Interviewer: The target is 4-carboxymuconolactone decarboxylase from Pseudomonadota: MSDSAFDDNERFLAGLALRKQVLGESHVERSMTAALDDPFLRPIQQMTVEFGWGQVWNRPGLPLKVRSFLSVAFLAALGKHAELRTHIRGALNNGATPEELSEVLLQAAVYCGMPVGLECFRIAKEVLDERPTE

The starting binder is a nanobody: QVQLVETGGGLVQAGGSLRLSCAASGNTSGVNVTGWFRQAPGKQRELVAAIAGNGSAAYADSVKGRFTISRDNTKGSVYLQMNSLKPEDTAVYYCAALDARGWDSLFPYWGRGTQVTVSS

Modelled complex:
Amino acid sequence: MSDSAFDDNERFLAGLALRKQVLGESHVERSMTAALDDPFLRPIQQMTVEFGWGQVWNRPGLPLKVRSFLSVAFLAALGKHAELRTHIRGALNNGATPEELSEVLLQAAVYCGMPVGLECFRIAKEVLDERPTE
Amino acid sequence: QVQLVETGGGLVQAGGSLRLSCAASGNTSGVNVTGWFRQAPGKQRELVAAIAGNGSAAYADSVKGRFTISRDNTKGSVYLQMNSLKPEDTAVYYCAALDARGWDSLFPYWGRGTQVTVSS
């Protein structure tokens, strides 16, 4: 790609580097490539990388693992299951244990409803089952 | 306070290579991303490469495929390998560490910079 489809300003580049660390390089590269191939997707990807990752995730006030737990809880509560899977993988990449993830999802279940909890545990179990045993 | 010291600049012919080094010292806790900026005379500075703690990197389109950012966490150093250099790469190169606490600046501290000059 010789065409610069994104504004590669400092917030974007810093955000892209951190997003790759948290969510995994191959996942991020697929998302960015999809936006290069489809201009309709570019603005939301630009905003996600610049403001989500470049500005908020890069703040030093919380450890990355804690930011992943917050993201898991919000996505569970909102029922955004595709993004929930991505951020459960991200939490694991940030050093979260299955036990810590269960605690986060139990908290979400109590505050947001037991059907939320039951469904999100199934999703988390599916993600955990994808990974090799340690 | 983070202190950053760049080395490795110099004069090189077009098509050549240079490797810049950035040594960081002081309180680096909370720094998630380190970057290399450059500024040519009369131009605005631009971030050309950024690296996260685990080595994940992002590049400006103008340098993608030619420059490689890397880090050695045991030494606390960040490097910029610059290959296939062009005259338009001539600039002062600065290492900077990210601190996103402020909304008005992502990179509050900078090294003094190192001059890279690419002759035709």
């Amino acid at each position: 790609m010789s065409d610069s489809a994104f504004d590669d300003n400092e917030r974007f580049l810093a955000g892209l580097a951190l997003r790759k660390q948290v969510l995994g390089e191959s996942h991020v590269e697929r998302s960015m490539t999809a936006a290069l191939d489809d201009p309709f997707l570019r603005p939301i990807q630009q905003m996600t990388v610049e403001f989500g990752w470049g500005q908020v995730w890069n703040r030093p006030g919380l450890p990355l693992k804690v930011r992943s737990f917050l993201s898991v809880a919000f996505l569970a509560a909102l029922g955004k299951h595709a993004e929930l899977r991505t951020h459960i993988r991200g939490a694991l990449n940030n050093g979260a244990t299955p036990e810590e993830l269960s605690e986060v999802l139990l908290q979400a279940a109590v505050y947001c409803g037991m059907p939320v909890g039951l469904e999100c545990f199934r999703i988390a179990k599916e993600v955990l089952d994808e990974r090799p045993t340690e | 306070q983070v202190q950053l010291v760049e080395t490795g600049g110099g004069l090189v012919q077009a098509g050549g290579s240079l490797r810049l080094s950035c040594a960081a010292s002081g309180n680096t806790s909370g720094v998630n991303v380190t970057g290399w900026f450059r500024q040519a005379p009369g131009k605005q500075r631009e971030l050309v490469a950024a690296i996260a703690g685990n080595g994940s990197a992002a590049y400006a389109d103008s340098v993608k495929g030619r420059f490689t950012i890397s880090r050695d966490n045991t030494k606390g150093s960040v490097y910029l390998q610059m290959n296939s250099l062009k005259p338009e790469d001539t600039a002062v190169y600065y290492c900077a560490a990210l601190d996103a606490r402020g909304w008005d600046s992502l990179f509050p501290y900078w090294g003094r910079g190192t001059q890279v000059t690419v002759s035709s």

How does it sit on the target?

Designer: The structures and outcomes here are computed predictions, plausible but untested by experiment. Numbering runs sequentially along each chain, rather than by an antibody scheme.

The binder lies along a helical stretch of the target. Framework residues F37 and L47 meet target E10, and V33 in CDR1 rests on target A14. In CDR2, A52 and A58 cover target A17, while the loop's backbone hydrogen-bonds to target K20 and Q21. CDR3 reaches from target E10 and R11 to a patch around target N58, R59 and P60.

Interviewer: Does the variant with V33A and I51D bind more tightly or more loosely than this baseline?

Designer: Far more loosely, by prediction. In the baseline, binder V33 sits against target A14, and I51 in CDR2 grazes target A17. The variant cannot be placed reliably. Trimming the valine may remove useful packing, and aspartate may put a charge where the binder needs a nonpolar residue, but their effects cannot be separated.

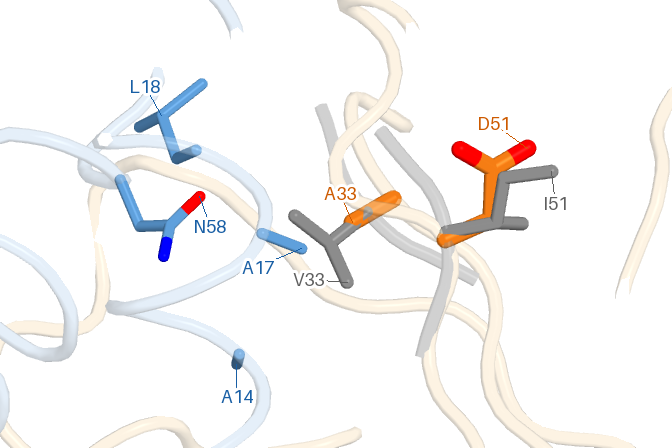
V33A and I51D overlaid on the baseline pose near target A14, A17, L18 and N58, with old side chains gray, new ones orange and target residues blue. Only one of the repeated predictions is pictured each time, with dashes for its possible hydrogen bonds; only those that persist from model to model count as bonds in the text.

Interviewer: Tell me what Y59S with G102P does to affinity.

Designer: It leaves predicted affinity about the same. Binder position 59 in CDR2 only brushes target L13, as tyrosine or serine. In CDR3, G102 skims target Q55, whereas proline rests against target R59, and binder D99 gains contact with target P60. The added contacts bring no clear benefit, so neither substitution is kept.

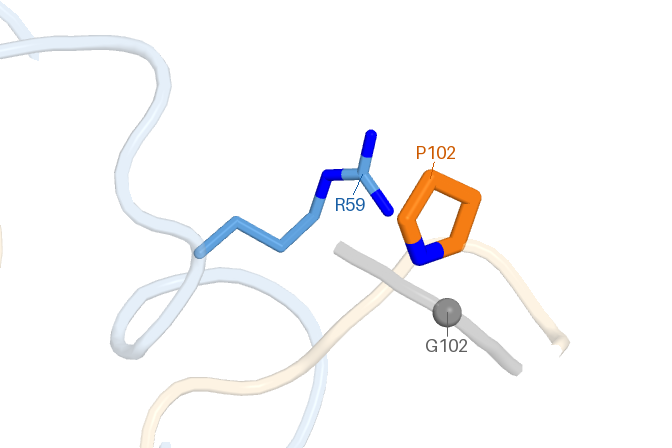
G102P beside target R59.

Interviewer: Does A100G compromise binding?

Designer: No, modelled binding is about the same. This CDR3 alanine lies against target N58 and R59, while glycine makes a backbone hydrogen bond to R59. Binder L106 also loses contact with target E10. The gain and losses may offset each other, and the baseline stays.

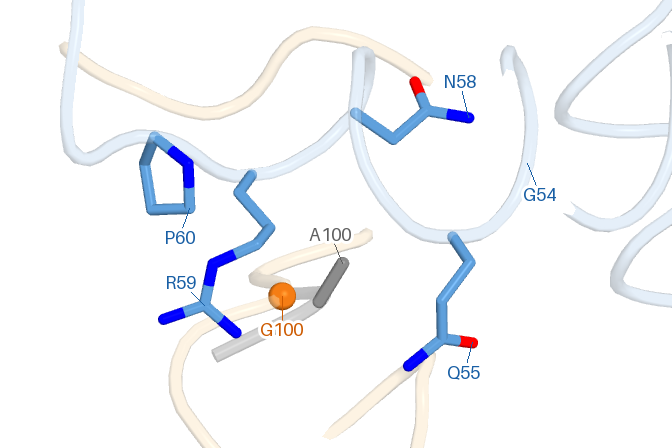
A100G with target N58, R59 and P60.

Interviewer: Is binding tighter or looser with N32L and W103G?

Designer: Tighter, the prediction says. In CDR1, N32 hydrogen-bonds to the backbone of target N58, and leucine replaces that bond with packing against the same residue. In CDR3, W103 leans on target Q55, while glycine has no lasting contact. Binder A100 shifts from target N58 and R59 to P60, which binder R101 leaves.

Leucine may suit this partly nonpolar patch, or removing the tryptophan may let CDR3 settle differently. Neither can be credited alone, and both go into the new baseline.

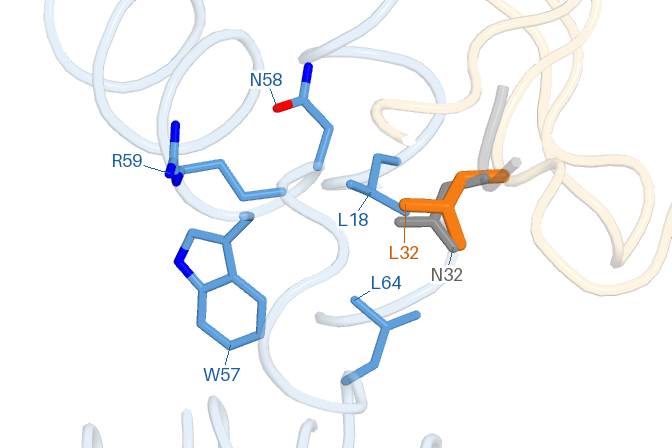
N32L among target L18, W57, N58, R59 and L64.

Interviewer: What does A100F do to affinity?

Designer: It lowers predicted affinity. Binder A100 now touches target P60, and phenylalanine reaches both P60 and R59, so the contacts do not explain the loss. Since glycine is tolerated in the starting design, this position may prefer a small residue. Alanine stays.

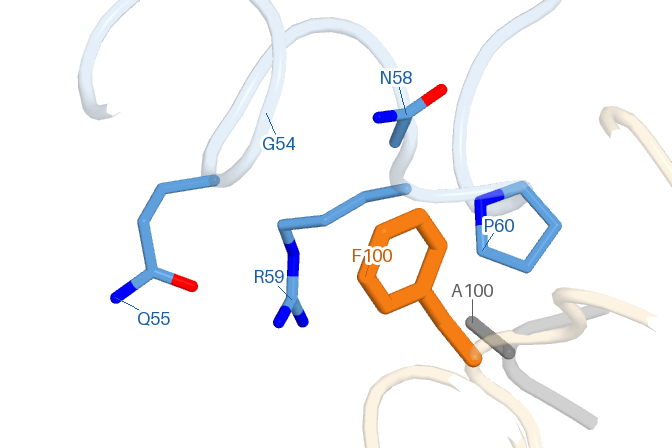
A100F with target N58, R59 and P60.

Interviewer: Tell me if A57L compromises binding.

Designer: Yes, predicted binding is severely compromised. This CDR2 residue keeps its backbone hydrogen bond to target K20, but binder V33 loses contact with target A14, and binder S56 with target Q21. The larger side chain may shift how the loops sit, even though its own backbone bond survives. It is not kept.

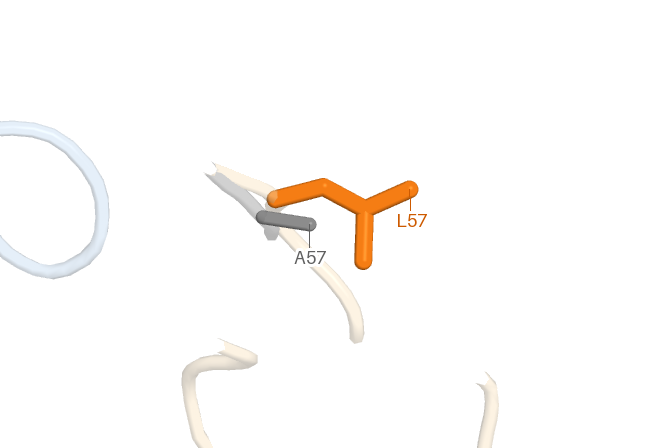
A57L, with no target residue near enough to be drawn.

Interviewer: Does the S56R variant bind more tightly or more loosely than the baseline?

Designer: Much more loosely, as modelled. Binder S56 in CDR2 nestles against target K20 and Q21, and with arginine no dependable arrangement emerges. A long, positive side chain could crowd this spot and repel the target's lysine. Serine stays.

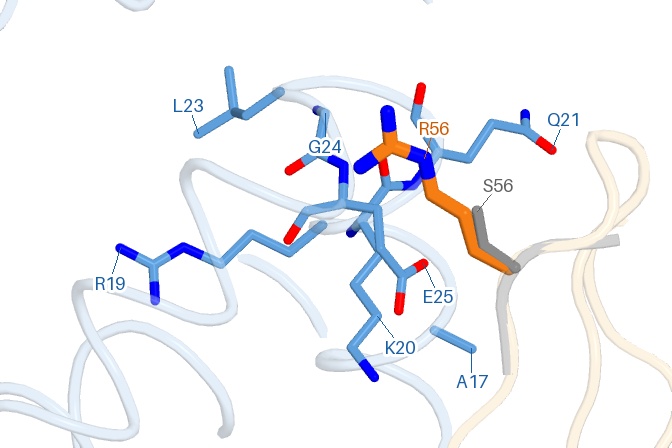
S56R overlaid on the baseline pose near target K20, Q21 and E25.

Interviewer: What happens to affinity with S56N and L106G?

Designer: Computed affinity falls sharply. In the baseline, binder S56 meets target K20 and Q21, and L106 in CDR3 lies against target E10 and R11. The variant has no reliable placement. Glycine removes a side chain that can cover the carbon stems of those charged residues, and asparagine may fit less well than serine. Either could be responsible, and both are dropped.

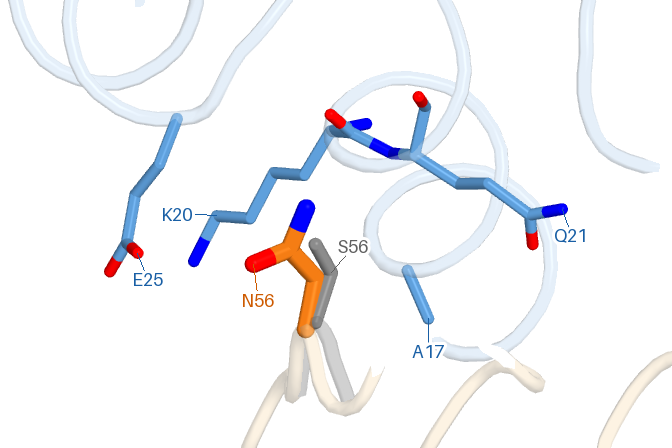
S56N with target A17, K20, Q21 and E25.

Interviewer: Do I51N and L106K together compromise binding?

Designer: Yes, binding is expected to weaken. Binder position 51 still only grazes target A17. At binder position 106, leucine's packing against target E10 and R11 dwindles to a faint touch on E10. Lysine might attract that glutamate, but it would also lie near the positive R11. Asparagine could separately unsettle CDR2, so the cause is uncertain. The baseline stands.

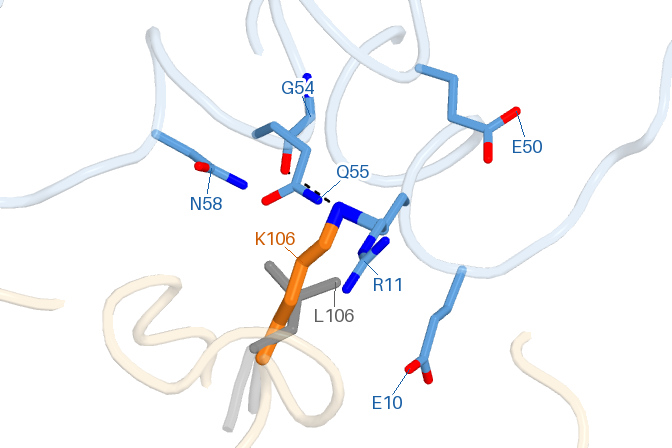
L106K with target E10, R11, G54 and N58.

Interviewer: Is the variant with A50R and I51V a tighter or looser binder?

Designer: A far looser one, by prediction. Binder A50 in CDR2 lightly touches target L13, A14 and A17, and its neighbour I51 skims that same A17. The variant's position is too uncertain to give contacts. Arginine may be too large and polar for this nonpolar helix face, though valine could contribute. Neither is kept.

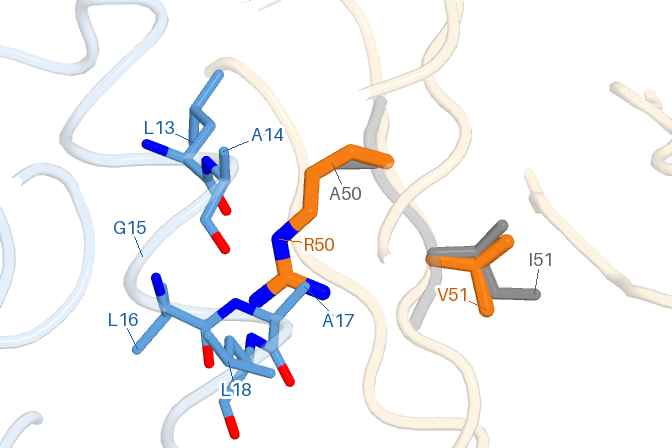
A50R and I51V overlaid on the baseline pose near target L13, A14 and A17.

Interviewer: Tell me what P108A does to affinity.

Designer: It leaves modelled affinity essentially unchanged. Neither proline nor alanine at this CDR3 position holds a contact with the target, and the loop apparently does not need proline's rigidity. With nothing gained, P108 remains.

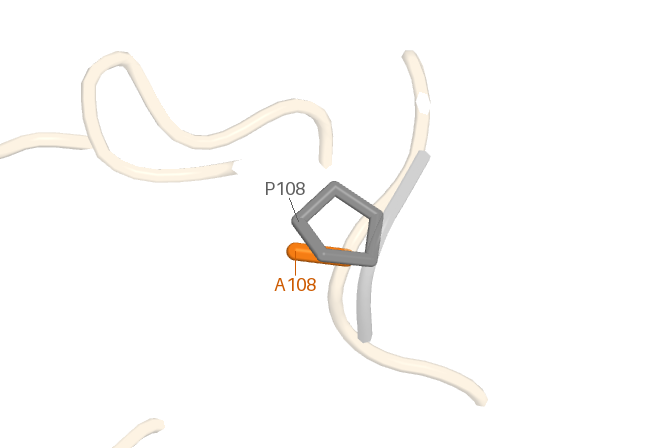
P108A, with no target residue close enough to show.

Interviewer: Does A50L with I51L compromise binding?

Designer: Yes, the predicted loss is large. The baseline's A50 and I51 lightly touch the helix around target A17, while the variant finds no trustworthy placement. Both new residues are nonpolar, which suggests a problem of size or shape, though it could lie at either position. The baseline is unchanged.

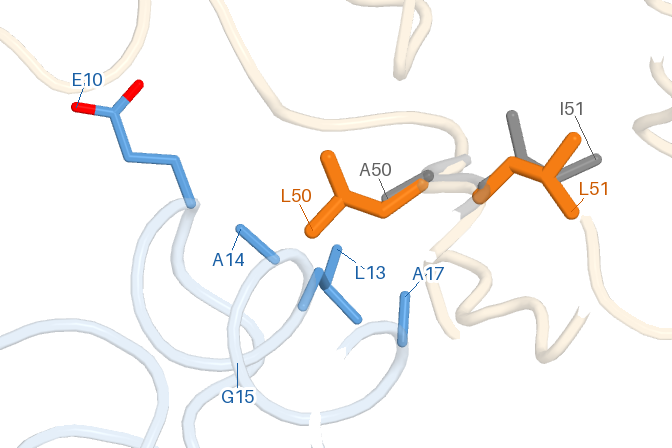
A50L and I51L overlaid on the baseline pose near target L13, A14 and A17.

Interviewer: Does L106Y make binding tighter or looser?

Designer: Tighter, as computed. Binder L106 covers target E10 and R11. Tyrosine keeps those contacts and extends to target A14, G54 and N58, hydrogen-bonding to N58 and to the backbone of G54. Binder R101 also regains target P60, and binder F107 moves from target A14 to E10.

The ring probably preserves leucine's packing while carrying a hydroxyl across to polar partners, bridging separate stretches of the target. L106Y joins N32L and W103G in the baseline.

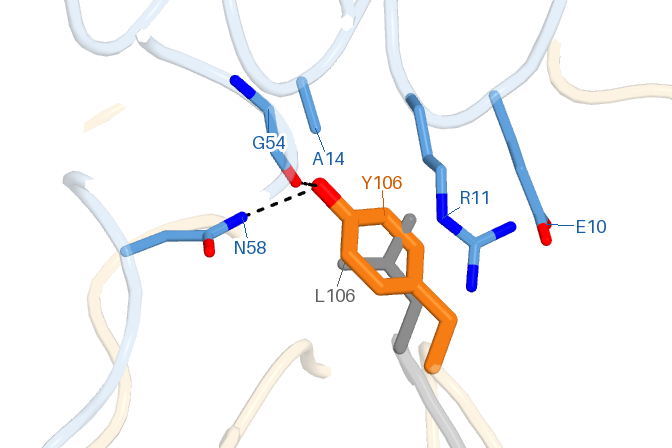
L106Y among target E10, R11, A14, G54 and N58.

Interviewer: How does S56L affect affinity?

Designer: It lowers expected affinity. Binder S56 contacts target K20 and Q21, whereas leucine keeps K20 but trades Q21 for E25. Binder R101 also loses target P60. A bulkier, nonpolar side chain seems a poorer match for this polar spot, so serine stays.

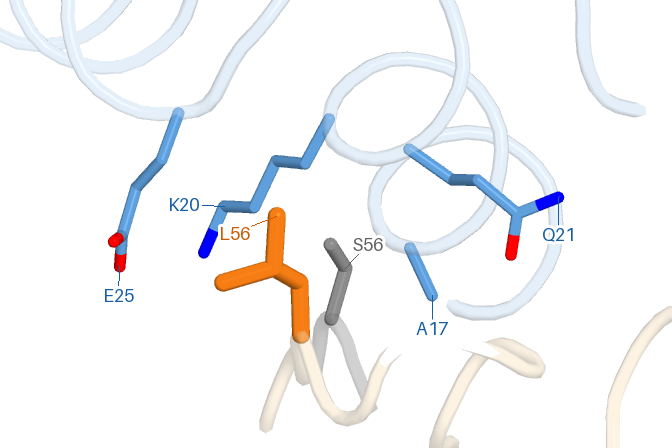
S56L with target A17, K20, Q21 and E25.

Interviewer: Tell me if A50W compromises binding.

Designer: Yes, heavily, according to the prediction. Binder A50 just reaches target L13, A14 and A17, and with tryptophan the complex has no reliable arrangement. Here position 50 changes alone. Together with the arginine and leucine variants, this suggests there is little room between it and the target helix. Alanine is retained.

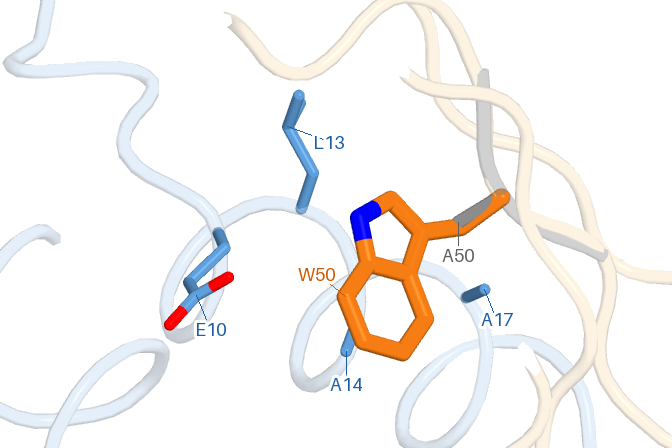
A50W overlaid on the baseline pose near target E10, L13, A14 and A17.

Interviewer: Which design is best overall?

Designer: The one carrying N32L, W103G and L106Y, which is predicted to bind far better than the start: QVQLVETGGGLVQAGGSLRLSCAASGNTSGVLVTGWFRQAPGKQRELVAAIAGNGSAAYADSVKGRFTISRDNTKGSVYLQMNSLKPEDTAVYYCAALDARGGDSYFPYWGRGTQVTVSS

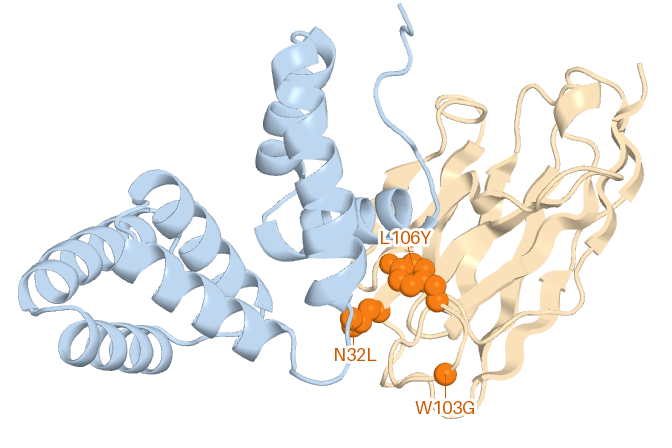
The whole final complex, with the target pale blue, the binder pale orange and side chains that differ from the start as orange spheres.

Interviewer: What does this target want from a binder?

Designer: The predictions favor a close fit along the target helix from E10 to Q21. Binder V33, F37, L47, A52, A58 and F107 supply packing, while the backbone of binder G53, N54 and A57 hydrogen-bonds to target Q21 and K20. Small side chains are preferred in this part of CDR2: alanine at 50 and 57, and serine at 56. Keeping binder I51 is prudent, since every variant changing it fares worse, although none changes it alone.

At binder position 106, the predictions favor tyrosine, which packs against that helix and hydrogen-bonds to target G54 and N58. They also favor binder L32, against target N58 and L64, together with G103, though only as a pair. Binder L98, A100 and R101 complete the patch around target N58 and P60.

They argue against bulk at binder positions 50, 56, 57 and 100 and, less certainly, against glycine or lysine at 106. Extra contact alone is not enough: a larger side chain seems to help where it has both room and suitable partners.